# Editing a minibinder against 7,8-dihydroneopterin aldolase

The target is 7,8-dihydroneopterin aldolase from Gammaproteobacteria.

Target sequence: MLNGDKIYVEDLRVKATIGIFDWEKKIKQDVSISYEIPHDNVKAAKADAIEATTDYKSITKGIISFVENNKFELVETFAEKIAELVIKDFNIDEIRLRVSKPGALRFSKDVGVIIERDKSSYE

Starting binder sequence: QSEAESNQEFLNTLSPRIQRRVIRYARRRLEDPERYANFDPDENAEFFPEDDDDEDYYYSQYNYFLYYLFQNPDVLRQFLRRQ

Predicted complex (target, then binder):
Amino acid sequence: MLNGDKIYVEDLRVKATIGIFDWEKKIKQDVSISYEIPHDNVKAAKADAIEATTDYKSITKGIISFVENNKFELVETFAEKIAELVIKDFNIDEIRLRVSKPGALRFSKDVGVIIERDKSSYE
Amino acid sequence: QSEAESNQEFLNTLSPRIQRRVIRYARRRLEDPERYANFDPDENAEFFPEDDDDEDYYYSQYNYFLYYLFQNPDVLRQFLRRQ
Repeated sequence: MLNGDKIYVEDLRVKATIGIFDWEKKIKQDVSISYEIPHDNVKAAKADAIEATTDYKSITKGIISFVENNKFELVETFAEKIAELVIKDFNIDEIRLRVSKPGALRFSKDVGVIIERDKSSYE
Repeated sequence: QSEAESNQEFLNTLSPRIQRRVIRYARRRLEDPERYANFDPDENAEFFPEDDDDEDYYYSQYNYFLYYLFQNPDVLRQFLRRQ
């Protein structure tokens, strides 16, 4: 399904300054970032060449740099800023993004937010 | 609000069993700093072997609190004095 094809990065671990307590502002904690963006898999496969596929490495490097250099209290804030970065700075049409704090909730593997944004979100 | 008051506020959000664990490991760190010199809050099972059977052991936020205390010996000593 061509217009449904996605490329994804799952469970990207980045050290972030996040949380509401004063002690949290003085350390780095793992956050988990997962995202899906549009991809033309048929085009990439026909060319069988790295230059014909989606450049998720550059996008991921941009996300890592942003998260490492900013401080927020909420995963919600990171999610909104990361989605805007990806869409605007990397000219991506849409993103489905999850940002979470692994192990922050007892008996769960993960807790966080899932958002979906596109270019119209920033008009 | 002081750093000491803020740290106590966080401790008080934890169950009594976890509070005792945090205090126990804070004391162990003070007594044997070299044992915890390479403490990793994300890969810590080898530092807390007796905790595998504790129902709260998946609550990772207190591991990051211990990490913060371990990196700040003056804060750690002040924290323990209040207990």

Every structure and every verdict on binding here comes from computation, not from experiment.

## Design 1: p.Glu3Ile and p.Tyr64Phe

Binder Glu3 forms a salt bridge with target Lys26, while binder Tyr64 rests against target Trp23, Ile27 and Gln29 and hydrogen-bonds to the Asp30 backbone. What if both lose their polar groups?

Prediction: The pair is predicted to be harmful relative to the starting binder. Phe64 keeps the packing but has no hydroxyl for the hydrogen bond, and Ile3 makes no lasting contact. Either lost polar interaction could be responsible.

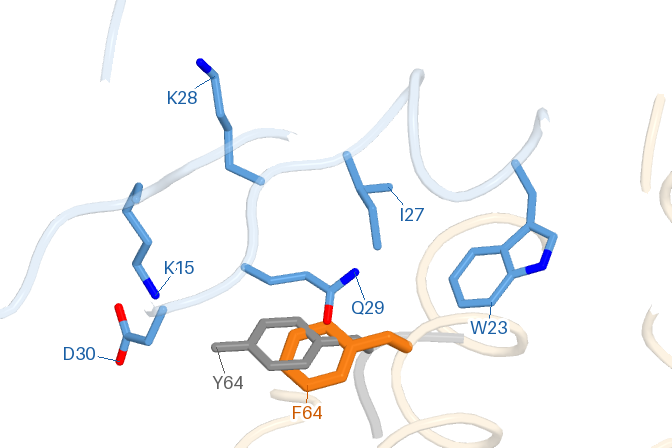
The p.Tyr64Phe edit, old side chain gray and new orange, with target residues including Trp23, Ile27, Gln29 and Asp30 in blue. In every panel, a dashed line is a polar contact in that particular model; the discussion ignores those that don't recur across predictions.

## Design 2: p.Tyr25Arg and p.Ser60Arg

Tyr25, in the binder's second helix, has no stable target contact. Ser60, in its third, makes a backbone-to-backbone hydrogen bond with target Gly103. How does arginine fare at both?

Prediction: These edits are predicted to be helpful, and both enter the best design so far. Arg60 keeps the backbone bond, Arg25 stays out of the interface, and binder Asp56 stops packing against target Arg106. The contacts do not explain the gain.

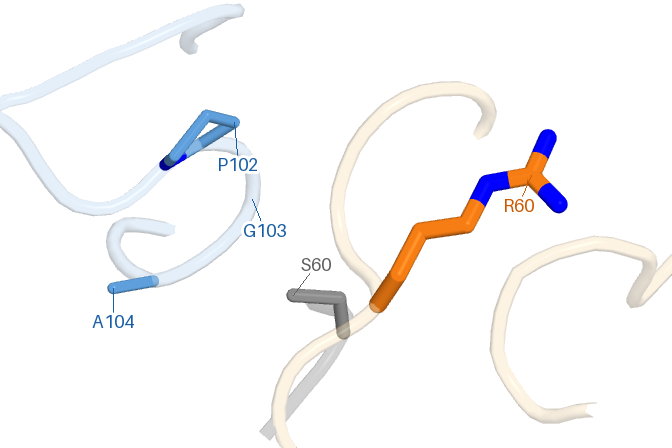
The p.Ser60Arg edit beside target Pro102, Gly103 and Ala104.

## Design 3: p.Ser6Thr, p.Tyr59Trp and p.Gln61Tyr

Binder Ser6 touches target Asp22 and hydrogen-bonds to its backbone. Binder Tyr59 lies against target Ala104, Leu105 and Arg106, and binder Gln61 hydrogen-bonds to target Glu24 and Gly103 and touches Ala104. What happens when all three grow?

Prediction: The combination is predicted to be very harmful. Thr6 keeps only its packing, Trp59 trades target Arg106 for Val111, and Tyr61 merely grazes the target. The salt bridge from binder Asp42 to target Lys15 also goes. Added bulk may shift the binder, though no single edit can be blamed.

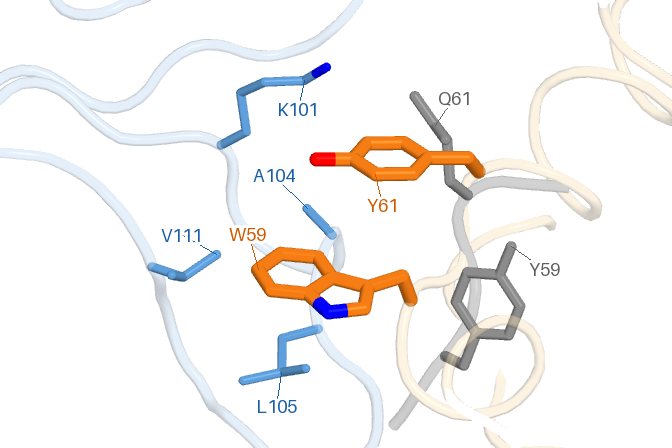
The p.Gln61Tyr and p.Tyr59Trp edits with target Lys101, Ala104, Leu105 and Val111, the old binder overlaid on the new pose.

## Design 4: p.Glu55Asp and p.Tyr58Phe

In a binder loop, Glu55 leans on target Phe107 and Tyr58 on target Lys109. Do two conservative edits matter here?

Prediction: Together they are predicted to be harmful. Asp55 forms a salt bridge with target Arg106 while binder Asp56 loses its own, and Phe58 moves to target Arg106, Phe107 and Ser108. The loop's earlier pairings probably fit better.

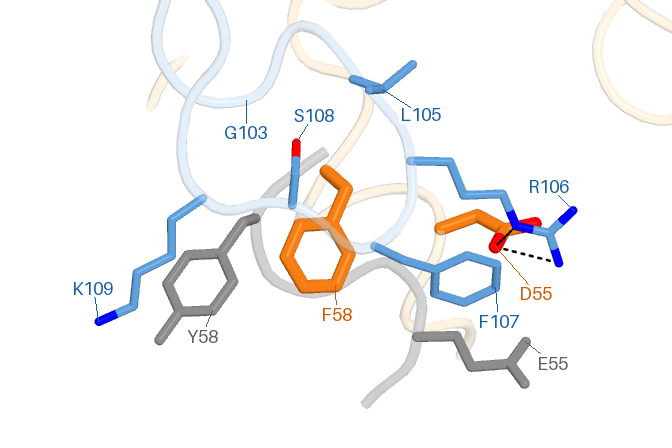
The p.Tyr58Phe and p.Glu55Asp edits near target Arg106, Phe107, Ser108 and Lys109.

## Design 5: p.Arg60Pro and p.Tyr64His

Binder Arg60 bonds through its backbone to target Gly103, and binder Tyr64 reaches target Trp23, Ile27, Gln29 and Asp30. What do proline and histidine do in their places?

Prediction: This design is predicted to be severely harmful. Pro60 touches Gly103 without the hydrogen bond, His64 keeps only Trp23, and the neighbouring binder loop changes its contacts. Proline's constrained backbone, which lacks an amide hydrogen, and histidine's smaller ring could both contribute.

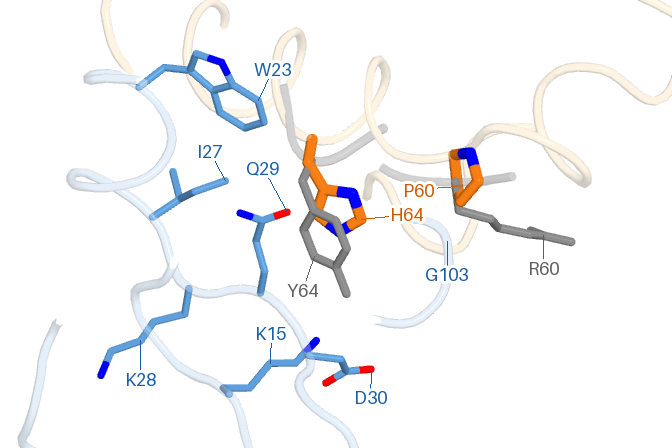
The p.Tyr64His and p.Arg60Pro edits with target Trp23, Ile27, Gln29, Asp30 and Gly103.

## Design 6: p.Tyr59Ala

The ring of binder loop residue Tyr59 covers target Ala104, Leu105 and Arg106. What follows from trimming it to a methyl group?

Prediction: Trimming is predicted to be harmful. Ala59 only brushes target Gly103, and binder Glu55, Asp56 and Gln61 lose interactions with target Phe107, Arg106 and Gly103, respectively. The ring likely both supplies packing and steadies its neighbours.

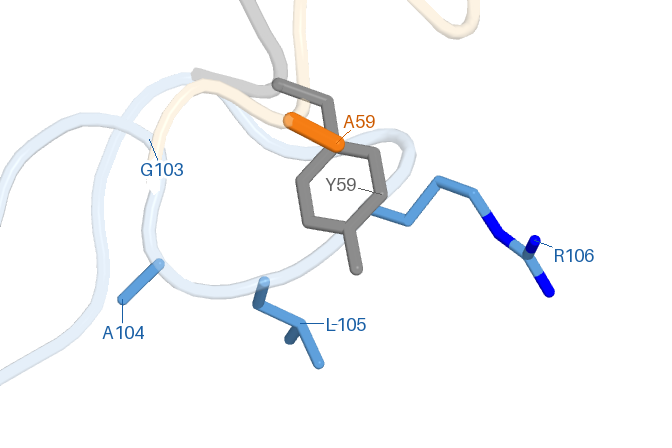
The p.Tyr59Ala edit facing target Gly103, Ala104, Leu105 and Arg106.

## Design 7: p.Phe10Met, p.Glu55Gln and p.Arg60Lys

Phe10, in the binder's first helix, nestles against target Phe21 and Trp23. Binder Glu55 touches target Phe107, and binder Arg60 bonds to target Gly103. How do broadly similar side chains perform?

Prediction: The trio is predicted to be very harmful. The binder can no longer be placed reliably, so its new contacts are unknown. Lost aromatic packing at position 10 is one possible cause.

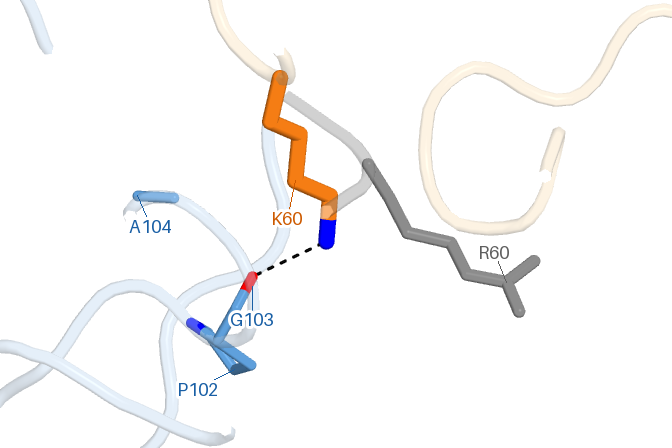
The p.Arg60Lys edit with target Pro102, Gly103 and Ala104.

## Design 8: p.Ser6Tyr, p.Tyr59Leu and p.Tyr68Met

Binder Ser6 meets target Asp22, binder Tyr59 covers target Ala104 to Arg106, and binder Tyr68 sits against target Trp23, Lys26 and Ile27. What if the first gains a ring and the others lose theirs?

Prediction: These changes are predicted to be highly harmful, leaving no dependable pose. Crowding at position 6 or the loss of flat packing surfaces might be the reason, but there are no contacts to judge by.

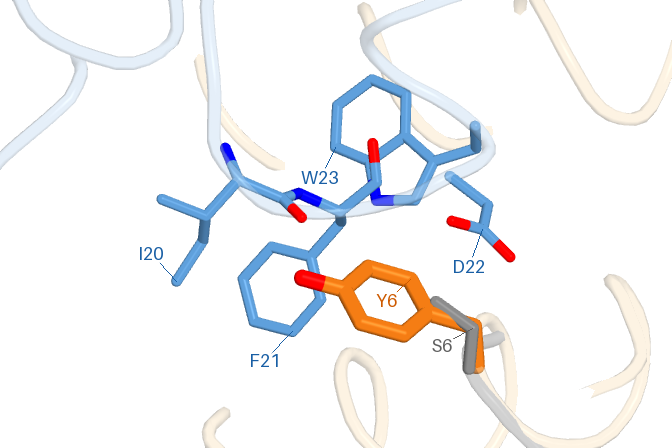
The p.Ser6Tyr edit, overlaid on the earlier design's pose, near target Phe21, Asp22 and Trp23.

## Design 9: p.Phe10Leu and p.Gln61Tyr

Binder Phe10 contacts target Phe21 and Trp23, and binder Gln61 engages target Glu24, Gly103 and Ala104. What comes of removing one ring and adding another?

Prediction: The exchange is predicted to be very harmful. Leu10 touches the same partners, and Tyr61 keeps the hydrogen bonds while adding packing against target Trp23 and Glu24. However, binder Ser6 lets go of target Asp22, suggesting that the first helix sits less well.

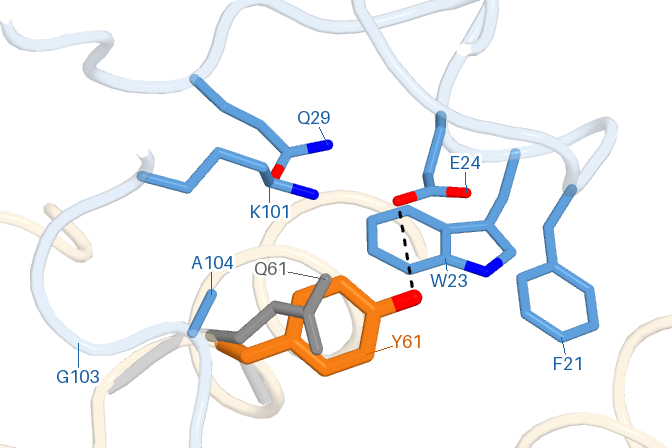
The p.Gln61Tyr edit among target Trp23, Glu24, Gly103 and Ala104.

## Design 10: p.Gln61Tyr

Binder Gln61 hydrogen-bonds to target Glu24 and Gly103 and touches Ala104. What does tyrosine do here on its own?

Prediction: Alone, it is predicted to be helpful, and it joins the best design so far. Tyr61 keeps those interactions and presses against target Trp23 and Glu24, while binder Tyr67 reaches target Ile27. The extra packing probably outweighs a hydrogen bond lost between binder Ser6 and target Asp22.

Design 9 differs from this one only by p.Phe10Leu, which therefore accounts for its large setback, perhaps because leucine fits the target's aromatic rings less well. Likewise, design 3 suffers from p.Ser6Thr, p.Tyr59Trp or both.

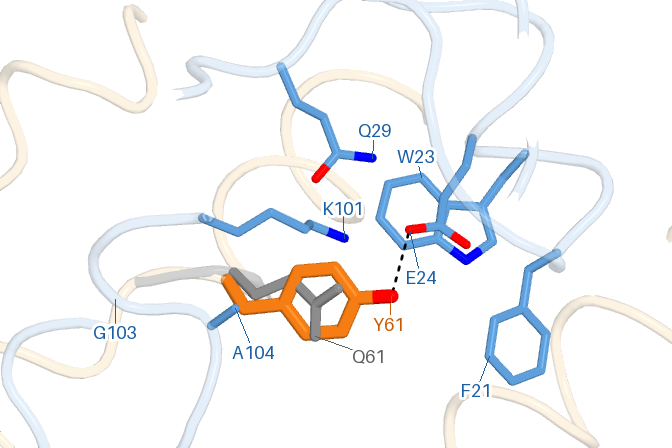
The p.Gln61Tyr edit with target Phe21, Trp23, Glu24, Gly103 and Ala104.

## Design 11: p.Glu31Arg

Glu31, in the binder's second helix, has no regular partner on the target. Does reversing its charge matter?

Prediction: The reversal is predicted to be harmless, with no clear gain, and is not kept. Arg31 also finds no partner, presumably because it lies too far away.

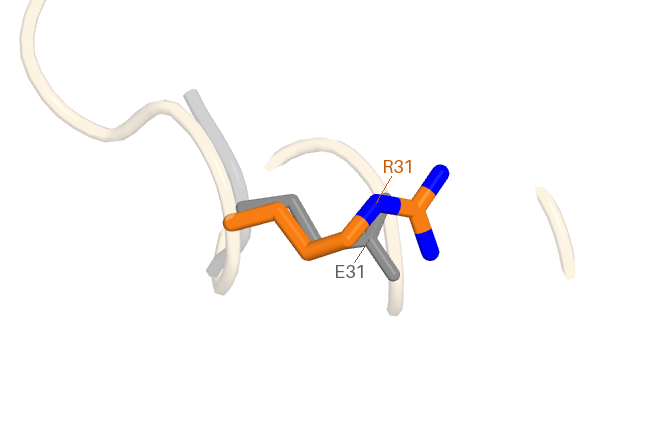
The p.Glu31Arg edit, with no target residue close enough to show.

## Design 12: p.Glu43Gln

Binder loop residue Glu43 makes no persistent target contact. What if its charge is removed?

Prediction: Little changes, as this edit is predicted to be harmless, and it is not carried forward. Gln43 stays clear of the target, so this charge seems unimportant to the interface.

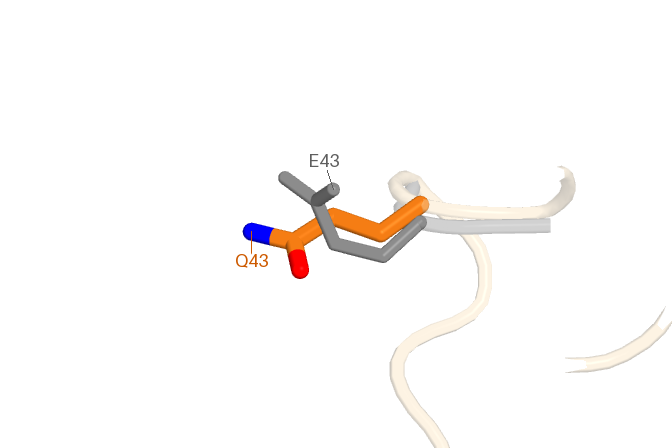
The p.Glu43Gln edit, with no target residue in range.

## Design 13: p.Ser6Gln, p.Asn44Pro and p.Asn63Thr

Binder Ser6 now touches target Asp22 without a hydrogen bond. Binder Asn44, in a loop, and Asn63, in the third helix, have no stable target contacts. What does replacing all three do?

Prediction: The set is predicted to be helpful and gives a new best design so far. Gln6 both touches and hydrogen-bonds to Asp22, plausibly thanks to its longer reach. Pro44 and Thr63 stay out of the interface but might influence the binder's shape, so the credit cannot be assigned.

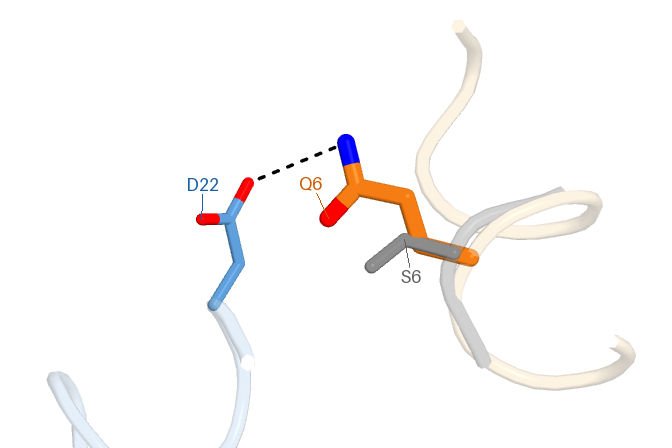
The p.Ser6Gln edit beside target Asp22.

## Design 14: p.Asp56Arg

Binder loop residue Asp56 forms a salt bridge with target Arg106. How does a positive charge fare here?

Prediction: Arginine is predicted to be harmful. Arg56 holds no target contact, binder Tyr57 displaces Tyr58 at target Lys109, and binder Arg21 comes near the similarly charged Arg106. The likely cost is losing an acidic partner for this basic target loop.

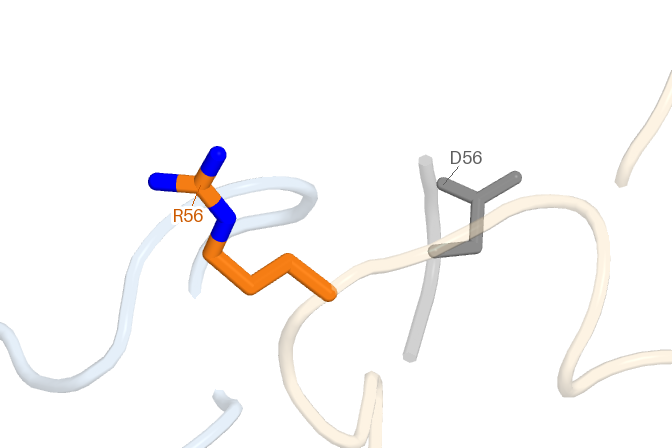
The p.Asp56Arg edit, the old binder overlaid on the new pose, with no target residue near enough to draw.

## Design 15: p.Glu31Arg

Binder Glu31 still has no target partner. What does arginine do here in the updated binder?

Prediction: Again it is predicted to be harmless, and again it is left out. Arg31 makes no lasting contact, and although binder Tyr68 slips off target Ile27, predicted binding is about the same.

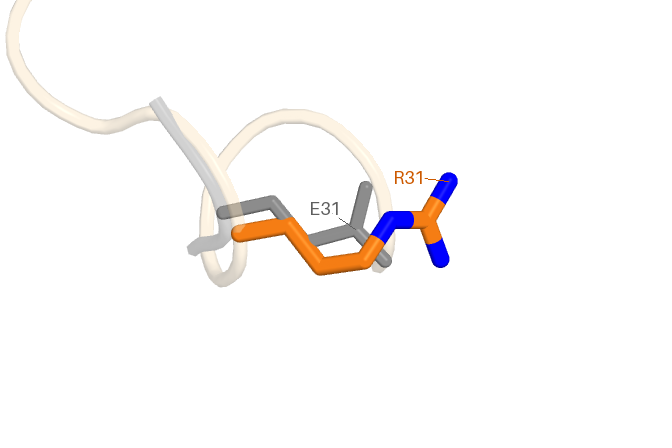
The p.Glu31Arg edit, with no target residue nearby.

## Design 16: p.Ala4Glu, p.Glu31Arg and p.Tyr57Glu

Binder Ala4 in the first helix, Glu31 in the second and Tyr57 in a loop all lack stable target contacts. What if each changes charge?

Prediction: The combination is predicted to be harmless but offers no advantage and is not kept. None of the new side chains engages the target, which probably explains the tolerance.

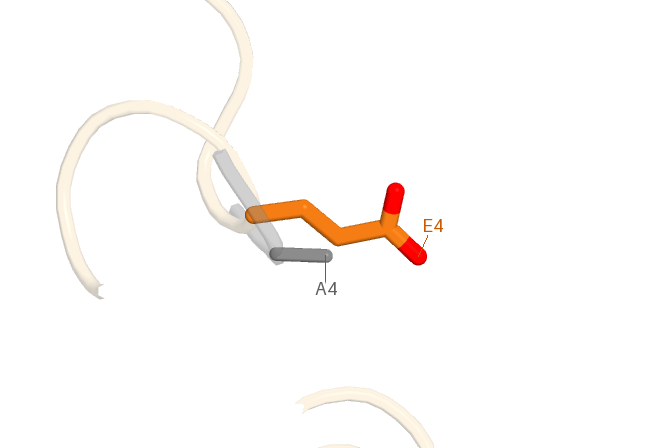
The p.Ala4Glu edit, with no target residue close enough to appear.

## Which design is best overall?

Design 13 is best, carrying p.Ser6Gln, p.Tyr25Arg, p.Asn44Pro, p.Ser60Arg, p.Gln61Tyr and p.Asn63Thr. Together these edits are predicted to be very helpful relative to the start, and the interface is modelled with confidence.

Final binder sequence: QSEAEQNQEFLNTLSPRIQRRVIRRARRRLEDPERYANFDPDEPAEFFPEDDDDEDYYYRYYTYFLYYLFQNPDVLRQFLRRQ

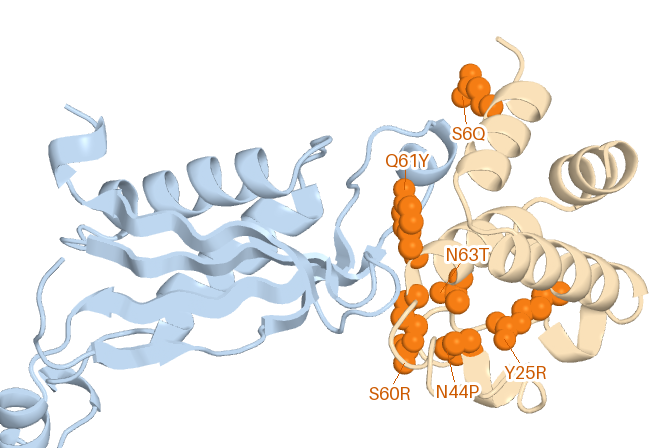
The final complex, target pale blue and binder pale orange, with side chains that differ from the start as orange spheres.

## What does this target want from a binder?

The predictions favor aromatic side chains around target Trp23, supplied by binder Phe10, Tyr61, Tyr64, Phe65 and Tyr68. The clearest evidence is for phenylalanine over leucine at position 10 and tyrosine over glutamine at 61. Tyr61 and Tyr64 combine packing with hydrogen bonds, to target Glu24 and the Asp30 backbone respectively.

Along the target loop from Gly103 to Lys109, they favor binder Tyr59 for packing, an acidic residue at 56 facing target Arg106, and backbone hydrogen bonds from positions 60 and 61 to target Gly103. Binder Glu3, Gln6 and Asp42 add polar links to target Lys26, Asp22 and Lys15, though none is tested alone.

The predictions argue against alanine at binder position 59, leucine at 10 and arginine at 56. Proline at 60 and replacements for Tyr64 or Tyr68 are also suspect, though they appear only alongside other edits. Charge changes outside the interface, as at binder positions 31 and 43, are expected to matter little.